Mutating a minibinder against a sigma-70 region 4 protein

The target is the RNA polymerase sigma-70 region 4 domain-containing protein of Faecalibaculum rodentium, possibly just one domain of it. All structures and binding effects described here are computed, and none was measured experimentally.

Target sequence: MNPIIAICDFTAYPALKGEKLFLEQKLESIQQEKRDLYSPSAIQYDSESGHSQNPKGTDKILISLITEEQKAVERLSVVNGRLEETEKLVFSLTSPEQDYVKEKYFNRSTWEEMEKKFFRSRGAIDYHIRKAIEGI

Starting design: YRLTEKERDYLRRKWREFLAAAGLPELFAETFDRFIRLIEEAEDDDDLEKRLTSFNAFLRAAAAAQ

In silico complex, binder last:
């Protein structure tokens, strides 16, 4: 595999992990808003006008929540597929290079931090990463 | 760096997926050529990593603002 292609994938991984967390939190928030829409307290407040809840206003809000939920689920599906694909790519590397990629690209360590952690020069670590990718 | 057509096709799929994940699929046509140029104009792997990290962070921030 061309190392440039793999580096593009590895570099995107932290951003996709962040997007996953954001979307999971958004979905949880949407679920809470849906529960609140039909809570006994919400129904009781709507009944202060002498009527049951306002179906038209509630329907509009619920449709909006379902639409946003569907969009977030679709985005999360793409994110998870990309994360899994990148994780499989890392697992196809030899053992020491898996740790190099995780530390350099997923944890975004500087080359100084890499050299201290792995007791190797930057050039040696980079060479091993590139050769392992080329072997795929 | 110089990318083959096969490598450009691979990156086309990845870029489309990244923008879809960020909730910005409509930006594909406006940004793909810039994404490819960003990669091809990188001086070395460190420069490439920095360029990609900045670009991904910018798009993620734009997605969060929506």
């Amino acid at each position: 595999m061309n190392p440039i292609i793999a580096i593009c994938d590895f570099t995107a991984y932290p951003a996709l992990k962040g997007e996953k967390l954001f979307l999971e939190q958004k979905l949880e928030s949407i679920q809470q808003e849906k529960r609140d829409l039909y809570s006994p307290s919400a129904i009781q407040y709507d009944s202060e006008s002498g009527h049951s809840q306002n179906p038209k206003g509630t329907d509009k809000i619920l449709i909006s929540l379902i639409t946003e939920e569907q969009k977030a689920v679709e985005r999360l599906s793409v994110v998870n597929g990309r994360l899994e694909e990148t994780e499989k790519l890392v697992f196809s590397l030899t053992s020491p290079e898996q740790d190099y990629v995780k530390e350099k690209y997923f944890n975004r360590s500087t080359w100084e931090e890499m050299e201290k952690k792995f007791f190797r020069s930057r050039g040696a670590i980079d060479y091993h990463i590139r050769k392992a990718i080329e072997g795929i | 760096y110089r990318l083959t057509e096969k490598e450009r096709d691979y990156l086309r799929r990845k870029w489309r997926e990244f923008l879809a994940a960020a909730g910005l699929p409509e930006l594909f046509a406006e940004t793909f050529d810039r994404f490819i140029r960003l990669i091809e104009e990188a001086e070395d792997d460190d420069d490439l990593e920095k360029r990609l990290t900045s670009f991904n962070a910018f798009l993620r921030a734009a997605a969060a603002a929506q």

The 66-residue binder meets the target mainly through its first and third helices. Its Leu11, Ile39, Leu48 and Leu52 cover a largely nonpolar stretch of the target comprising Ile4, Ile5, Ile7, Cys8 and Thr11, while its Phe18 rests against target Ala12, Ala15 and Leu16. Salt bridges flank this patch, including those from binder Lys14 to target Asp9 and Glu85. Each design below is compared with the parent sequence, the best found up to that point.

Design 1. With histidine in place of Phe18, aspartate in place of Ala22 and glutamate in place of Asn56, the binder is predicted to bind far worse. Position 18 gives up target Ala12, Ala15 and Leu16 to hydrogen-bond with target Arg82, which also pairs with the new glutamate. Position 22 loses its backbone hydrogen bond to target Arg75, as does binder Ala21. Trading nonpolar contact for polar pairing may be costly, but no single mutation can be blamed.

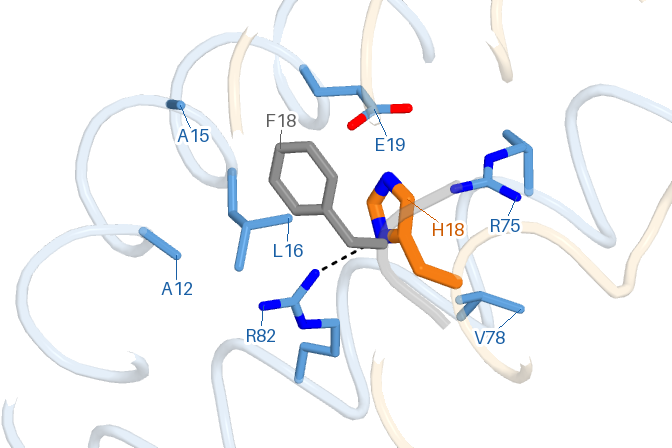
Histidine in place of Phe18 near target Ala12, Ala15, Leu16 and Arg82, with the old side chain gray, the new one orange and target residues blue. Only one of the repeated predictions is pictured each time, with dashes for its possible hydrogen bonds; the text follows the consensus of the predictions, so the two can differ.

Design 2. All told, the variant with valine in place of Ala20 binds no differently in the prediction. This first-helix alanine only grazes target Arg75, and valine makes no lasting contact, so its extra carbons apparently find nothing to cover. The parent sequence stays.

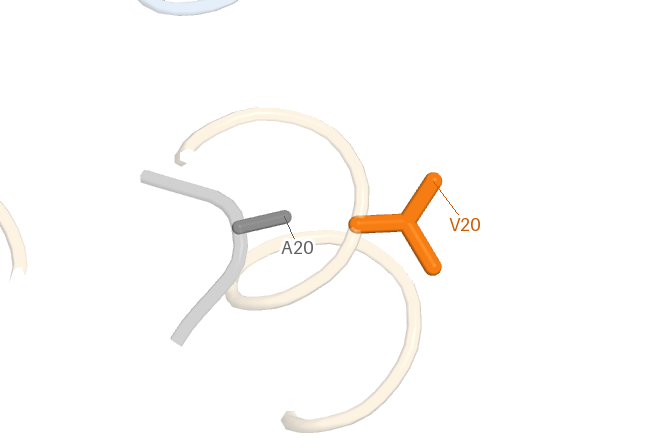
Valine in place of Ala20, with no target residue near enough to draw.

Design 3. Carrying methionine in place of Leu3, the binder is expected to attach much less firmly. The leucine, in the opening loop, just brushes target Ile4 and Ile5, and the mutant cannot be placed reliably on the target. Such light contacts do not explain so large a loss.

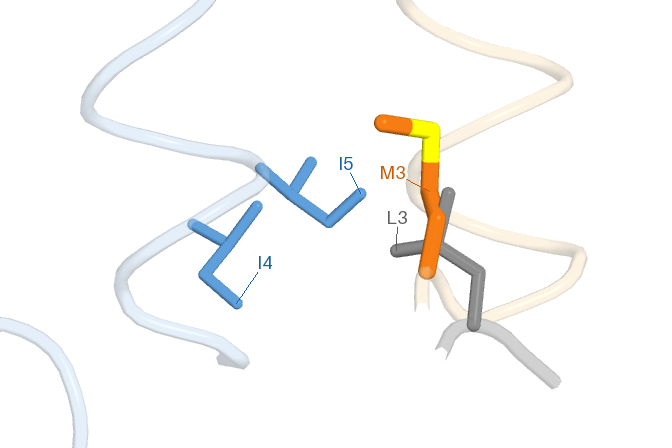
Methionine in place of Leu3, overlaid on the earlier pose beside target Ile4 and Ile5.

Design 4. The mutant with phenylalanine in place of Glu7 looks like a large step backward in predicted binding. The glutamate, in the first helix, hydrogen-bonds to target Asn2 and lies against target Ile5, whereas the mutant has no dependable placement. A bulky ring cannot reproduce that hydrogen bond, which may help position the binder.

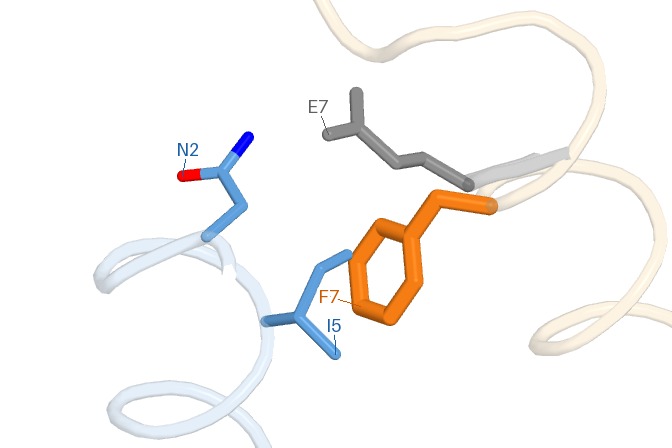
Phenylalanine in place of Glu7, overlaid on the earlier pose beside target Asn2 and Ile5.

Design 5. Consider asparagine in place of Ile39, which worsens computed binding sharply. The isoleucine reaches from the second helix to target Cys8, and with asparagine the binder's position becomes uncertain. An amide probably suits these greasy surroundings poorly, since it must shed water without gaining good hydrogen-bond partners.

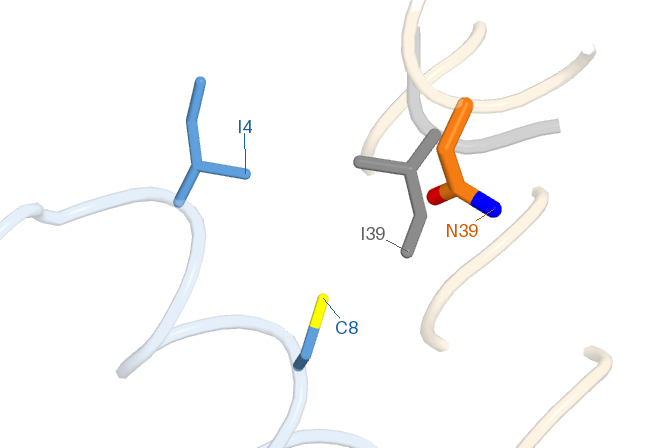
Asparagine in place of Ile39, overlaid on the earlier pose beside target Ile4 and Cys8.

Design 6. The predicted affinity conferred by tyrosine in place of Leu3 trails that of the parent sequence by a wide margin. The binder adopts a different pose, in which position 3 leaves target Ile4 and Ile5 and skims target Thr11, Lys104, Tyr105 and Trp111. Together with the methionine result, this suggests that the loop is sensitive to side-chain shape.

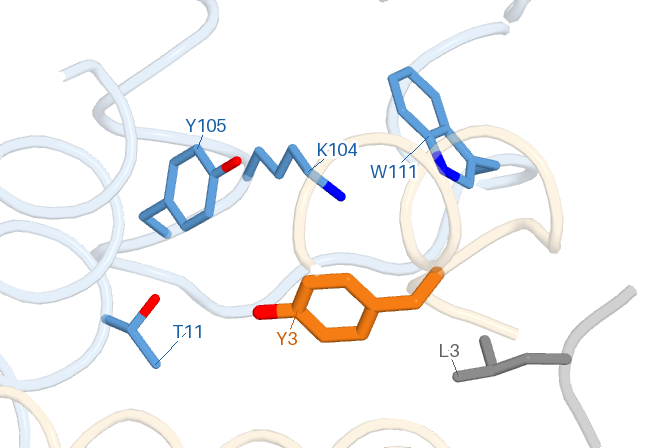
Tyrosine in place of Leu3 near target Thr11, Lys104, Tyr105 and Trp111, with the old binder overlaid on the new pose.

Design 7. With valine in place of Ile39, the binder is predicted to bind better. Valine keeps the contact with target Cys8, which binder Leu48 now also reaches, and binder Tyr10 settles against target Asp9. Unlike asparagine, valine remains nonpolar, and being one carbon shorter than isoleucine it may let its neighbors sit closer. This design becomes the parent sequence.

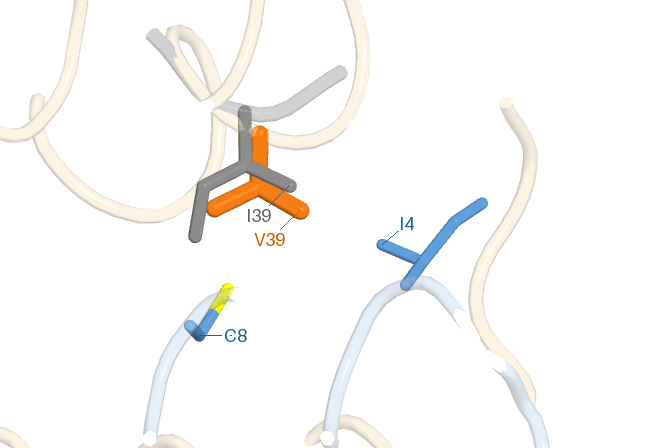
Valine in place of Ile39, beside target Ile4 and Cys8.

Design 8. Overall, aspartate in place of Ser54 makes no difference to modelled binding. Neither residue engages the target from this third-helix position, so the new charge has no partner there. Binder Asp46 gains some contact with target Trp111, without evident benefit, and the mutation is dropped.

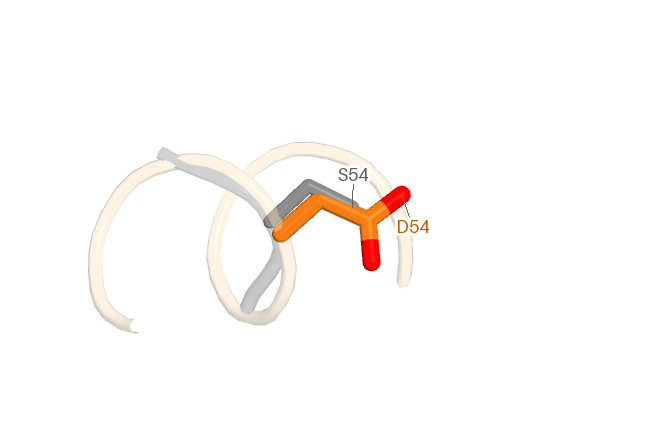
Aspartate in place of Ser54, with no target residue within drawing range.

Design 9. Carrying histidine in place of Asn56, the binder is expected to attach more firmly. The asparagine has no persistent target contact in the parent sequence, whereas the histidine ring extends from the third helix onto target Thr11 and Ala12. These small residues plausibly leave room for a flat ring to cover more surface. His56 joins Val39 in the parent sequence.

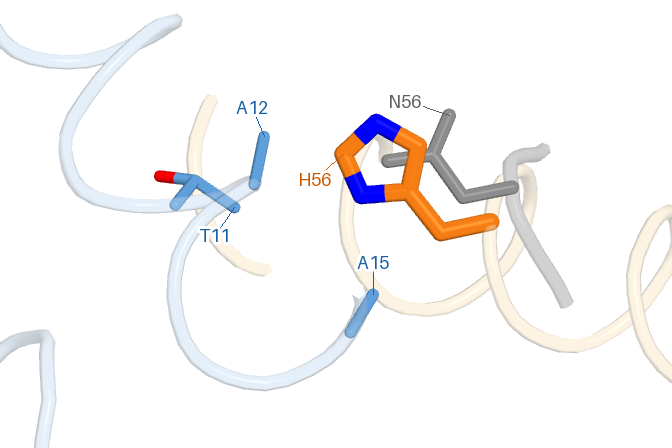
Histidine in place of Asn56, beside target Thr11, Ala12 and Ala15.

Design 10. The mutant with arginine in place of Ala20 looks neutral in the prediction. Where alanine only skims target Arg75 and Val78, arginine leans on Val78 and forms a salt bridge with target Glu74. An ion pair at the rim competes with water and restrains a flexible side chain, which may cancel its benefit. Alanine stays.

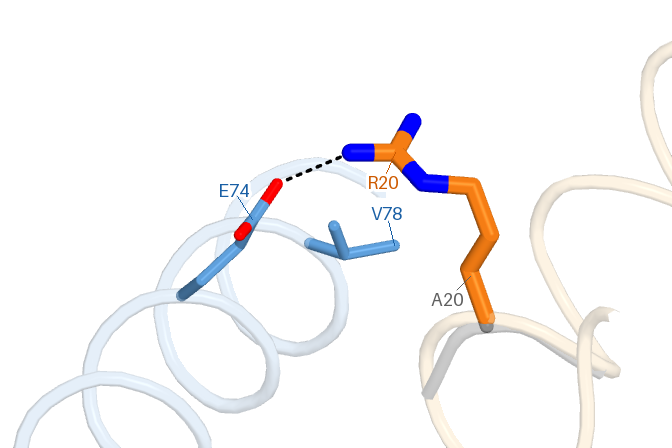
Arginine in place of Ala20, beside target Glu74 and Val78.

Design 11. Consider threonine in place of Tyr10, leucine in place of Phe35 and glutamine in place of Ala64, which together leave computed binding about the same. Tyrosine lies across target Met1, Ile5 and Asp9 and hydrogen-bonds to the last, while the shorter threonine merely grazes Ile5. Positions 35 and 64 have no lasting target contact before or after. Binder Val39 and Leu48 lose target Cys8, but binder Tyr1 gains a hydrogen bond to target Arg130. Gains may offset losses, and none of these mutations is kept.

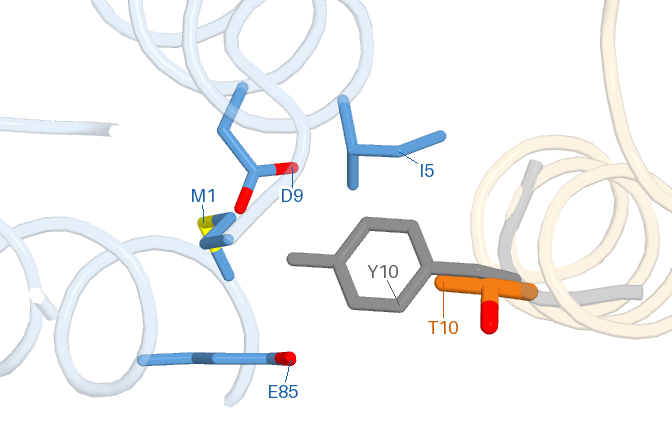
Threonine in place of Tyr10, near target Met1, Ile5, Asp9 and Glu85.

Design 12. The predicted affinity conferred by glutamine in place of Ala64 alone roughly equals that of the parent sequence. Neither side chain holds a contact with the target from the far end of the third helix, which probably explains the indifference. The parent sequence is unchanged.

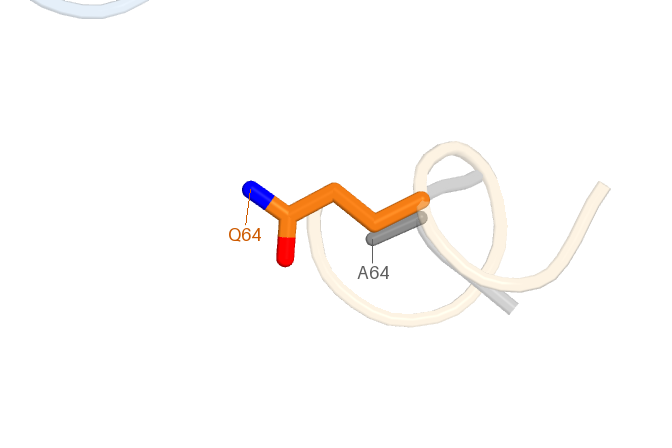
Glutamine in place of Ala64, with no target residue close enough to show.

Design 13. With arginine in place of Lys14, histidine in place of Ala21 and glutamine in place of Glu49, the binder is predicted to bind far worse. Arginine preserves the salt bridges to target Asp9 and Glu85, but position 14 loses its backbone hydrogen bond to target Arg82, and binder Arg13 no longer pairs with Glu85. Histidine adds contact with target Leu16, Val78 and Val79. Glutamine keeps target Tyr105, loses target Thr11 and hydrogen-bonds to target Lys104. Disturbance of the charged network may outweigh these gains, although the three mutations cannot be separated.

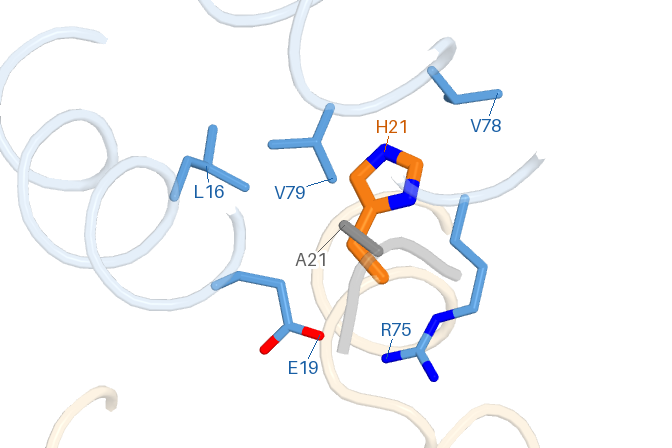
Histidine in place of Ala21, near target Leu16, Arg75, Val78 and Val79.

Design 14. All told, the variant with leucine in place of Ala20, leucine in place of Ala22 and valine in place of Leu48 binds more strongly in the prediction. Leu20 rests on target Val78, which alanine only brushes. Leu22 adds contact with target Glu19 and keeps the backbone hydrogen bond to target Arg75. The smaller Val48 retains target Ile4 but lets go of target Ile7 and Cys8, and binder Val39 shifts from Cys8 to Ile4. Wider nonpolar coverage at the end of the first helix may help, but the credit belongs to the set. All three enter the parent sequence.

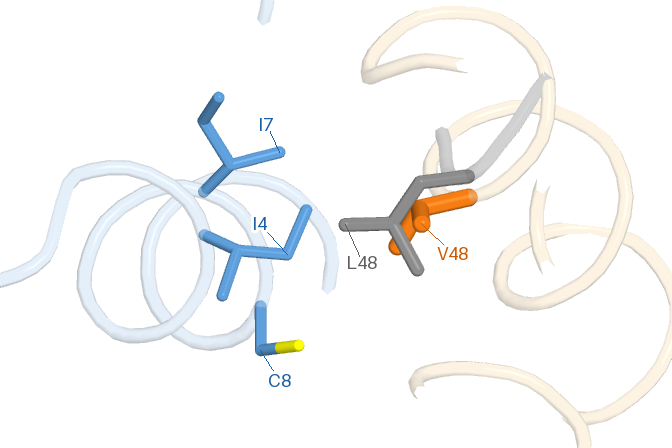
Valine in place of Leu48, near target Ile4, Ile7 and Cys8.

Design 15. Carrying isoleucine in place of Leu3, the binder is expected to attach with about equal firmness. Leucine grazes target Ile4 and Ile5, isoleucine grazes only Ile5, and binder Phe35 now reaches target Cys8. A branched aliphatic residue of the same size may preserve the loop better than methionine or tyrosine, though those were tried in an earlier parent sequence. Leucine stays.

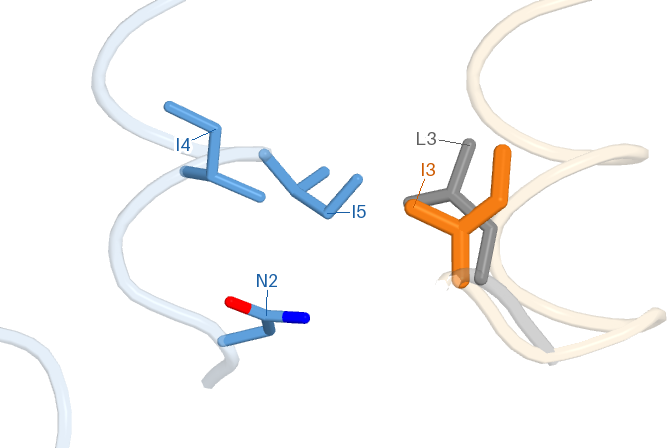
Isoleucine in place of Leu3, near target Asn2, Ile4 and Ile5.

Design 16. The mutant with glycine in place of Asp45 looks about even with the parent sequence in predicted binding. The aspartate, early in the third helix, touches target Ile7 and pairs with target Arg130, but also lies near the like-charged target Asp126. Glycine only skims target Ile4 and Ile7. Removing an attraction and a repulsion together may balance out, as may several contacts gained and lost elsewhere. The mutation is not kept.

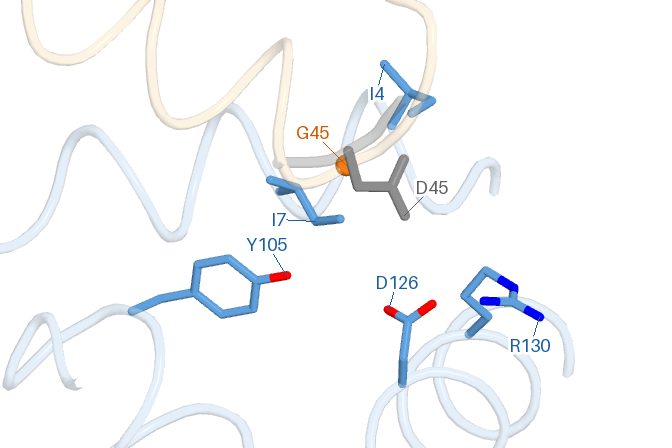
Glycine in place of Asp45, near target Ile7, Asp126 and Arg130.

The best sequence overall is design 14, which carries Leu20, Leu22, Val39, Val48 and His56. It is predicted to bind far better than the starting design, and its interface is modelled with confidence.

Final design: YRLTEKERDYLRRKWREFLLALGLPELFAETFDRFIRLVEEAEDDDDVEKRLTSFHAFLRAAAAAQ

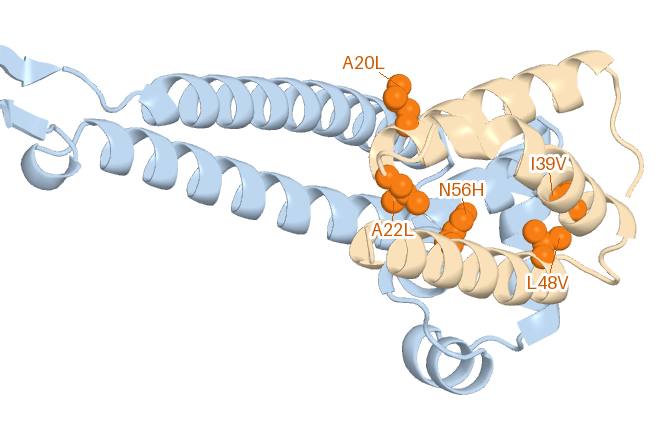
The final complex, with the target pale blue, the binder pale orange and side chains that differ from the start as orange spheres.

The predictions favor nonpolar coverage of the target from Ile4 to Leu16, supplied by binder Leu11, Phe18, Val39, Val48 and Leu52. The clearest gains are a small branched hydrophobe at binder position 39 and a histidine ring at 56, over target Thr11, Ala12 and Ala15. Leucines at binder positions 20 and 22 are favored in combination with Val48.

Around this patch, the favored design keeps binder Glu7 hydrogen-bonded to target Asn2 and preserves its backbone hydrogen bonds to target Arg75. It also retains the charged network linking binder Arg13, Lys14 and Glu17 with target Asp9, Arg82 and Glu85, and the salt bridges from binder Asp46 to target Arg122 and binder Arg60 to target Glu19. Binder positions 45, 54 and 64 tolerate the changes tried.

The predictions argue against asparagine at binder position 39, phenylalanine at 7, and methionine or tyrosine at 3, where leucine or isoleucine is preferred. Less directly, they discourage replacing Phe18 or Lys14, each changed only alongside other mutations, and they give no reason to expect that an extra salt bridge at the rim will by itself improve binding.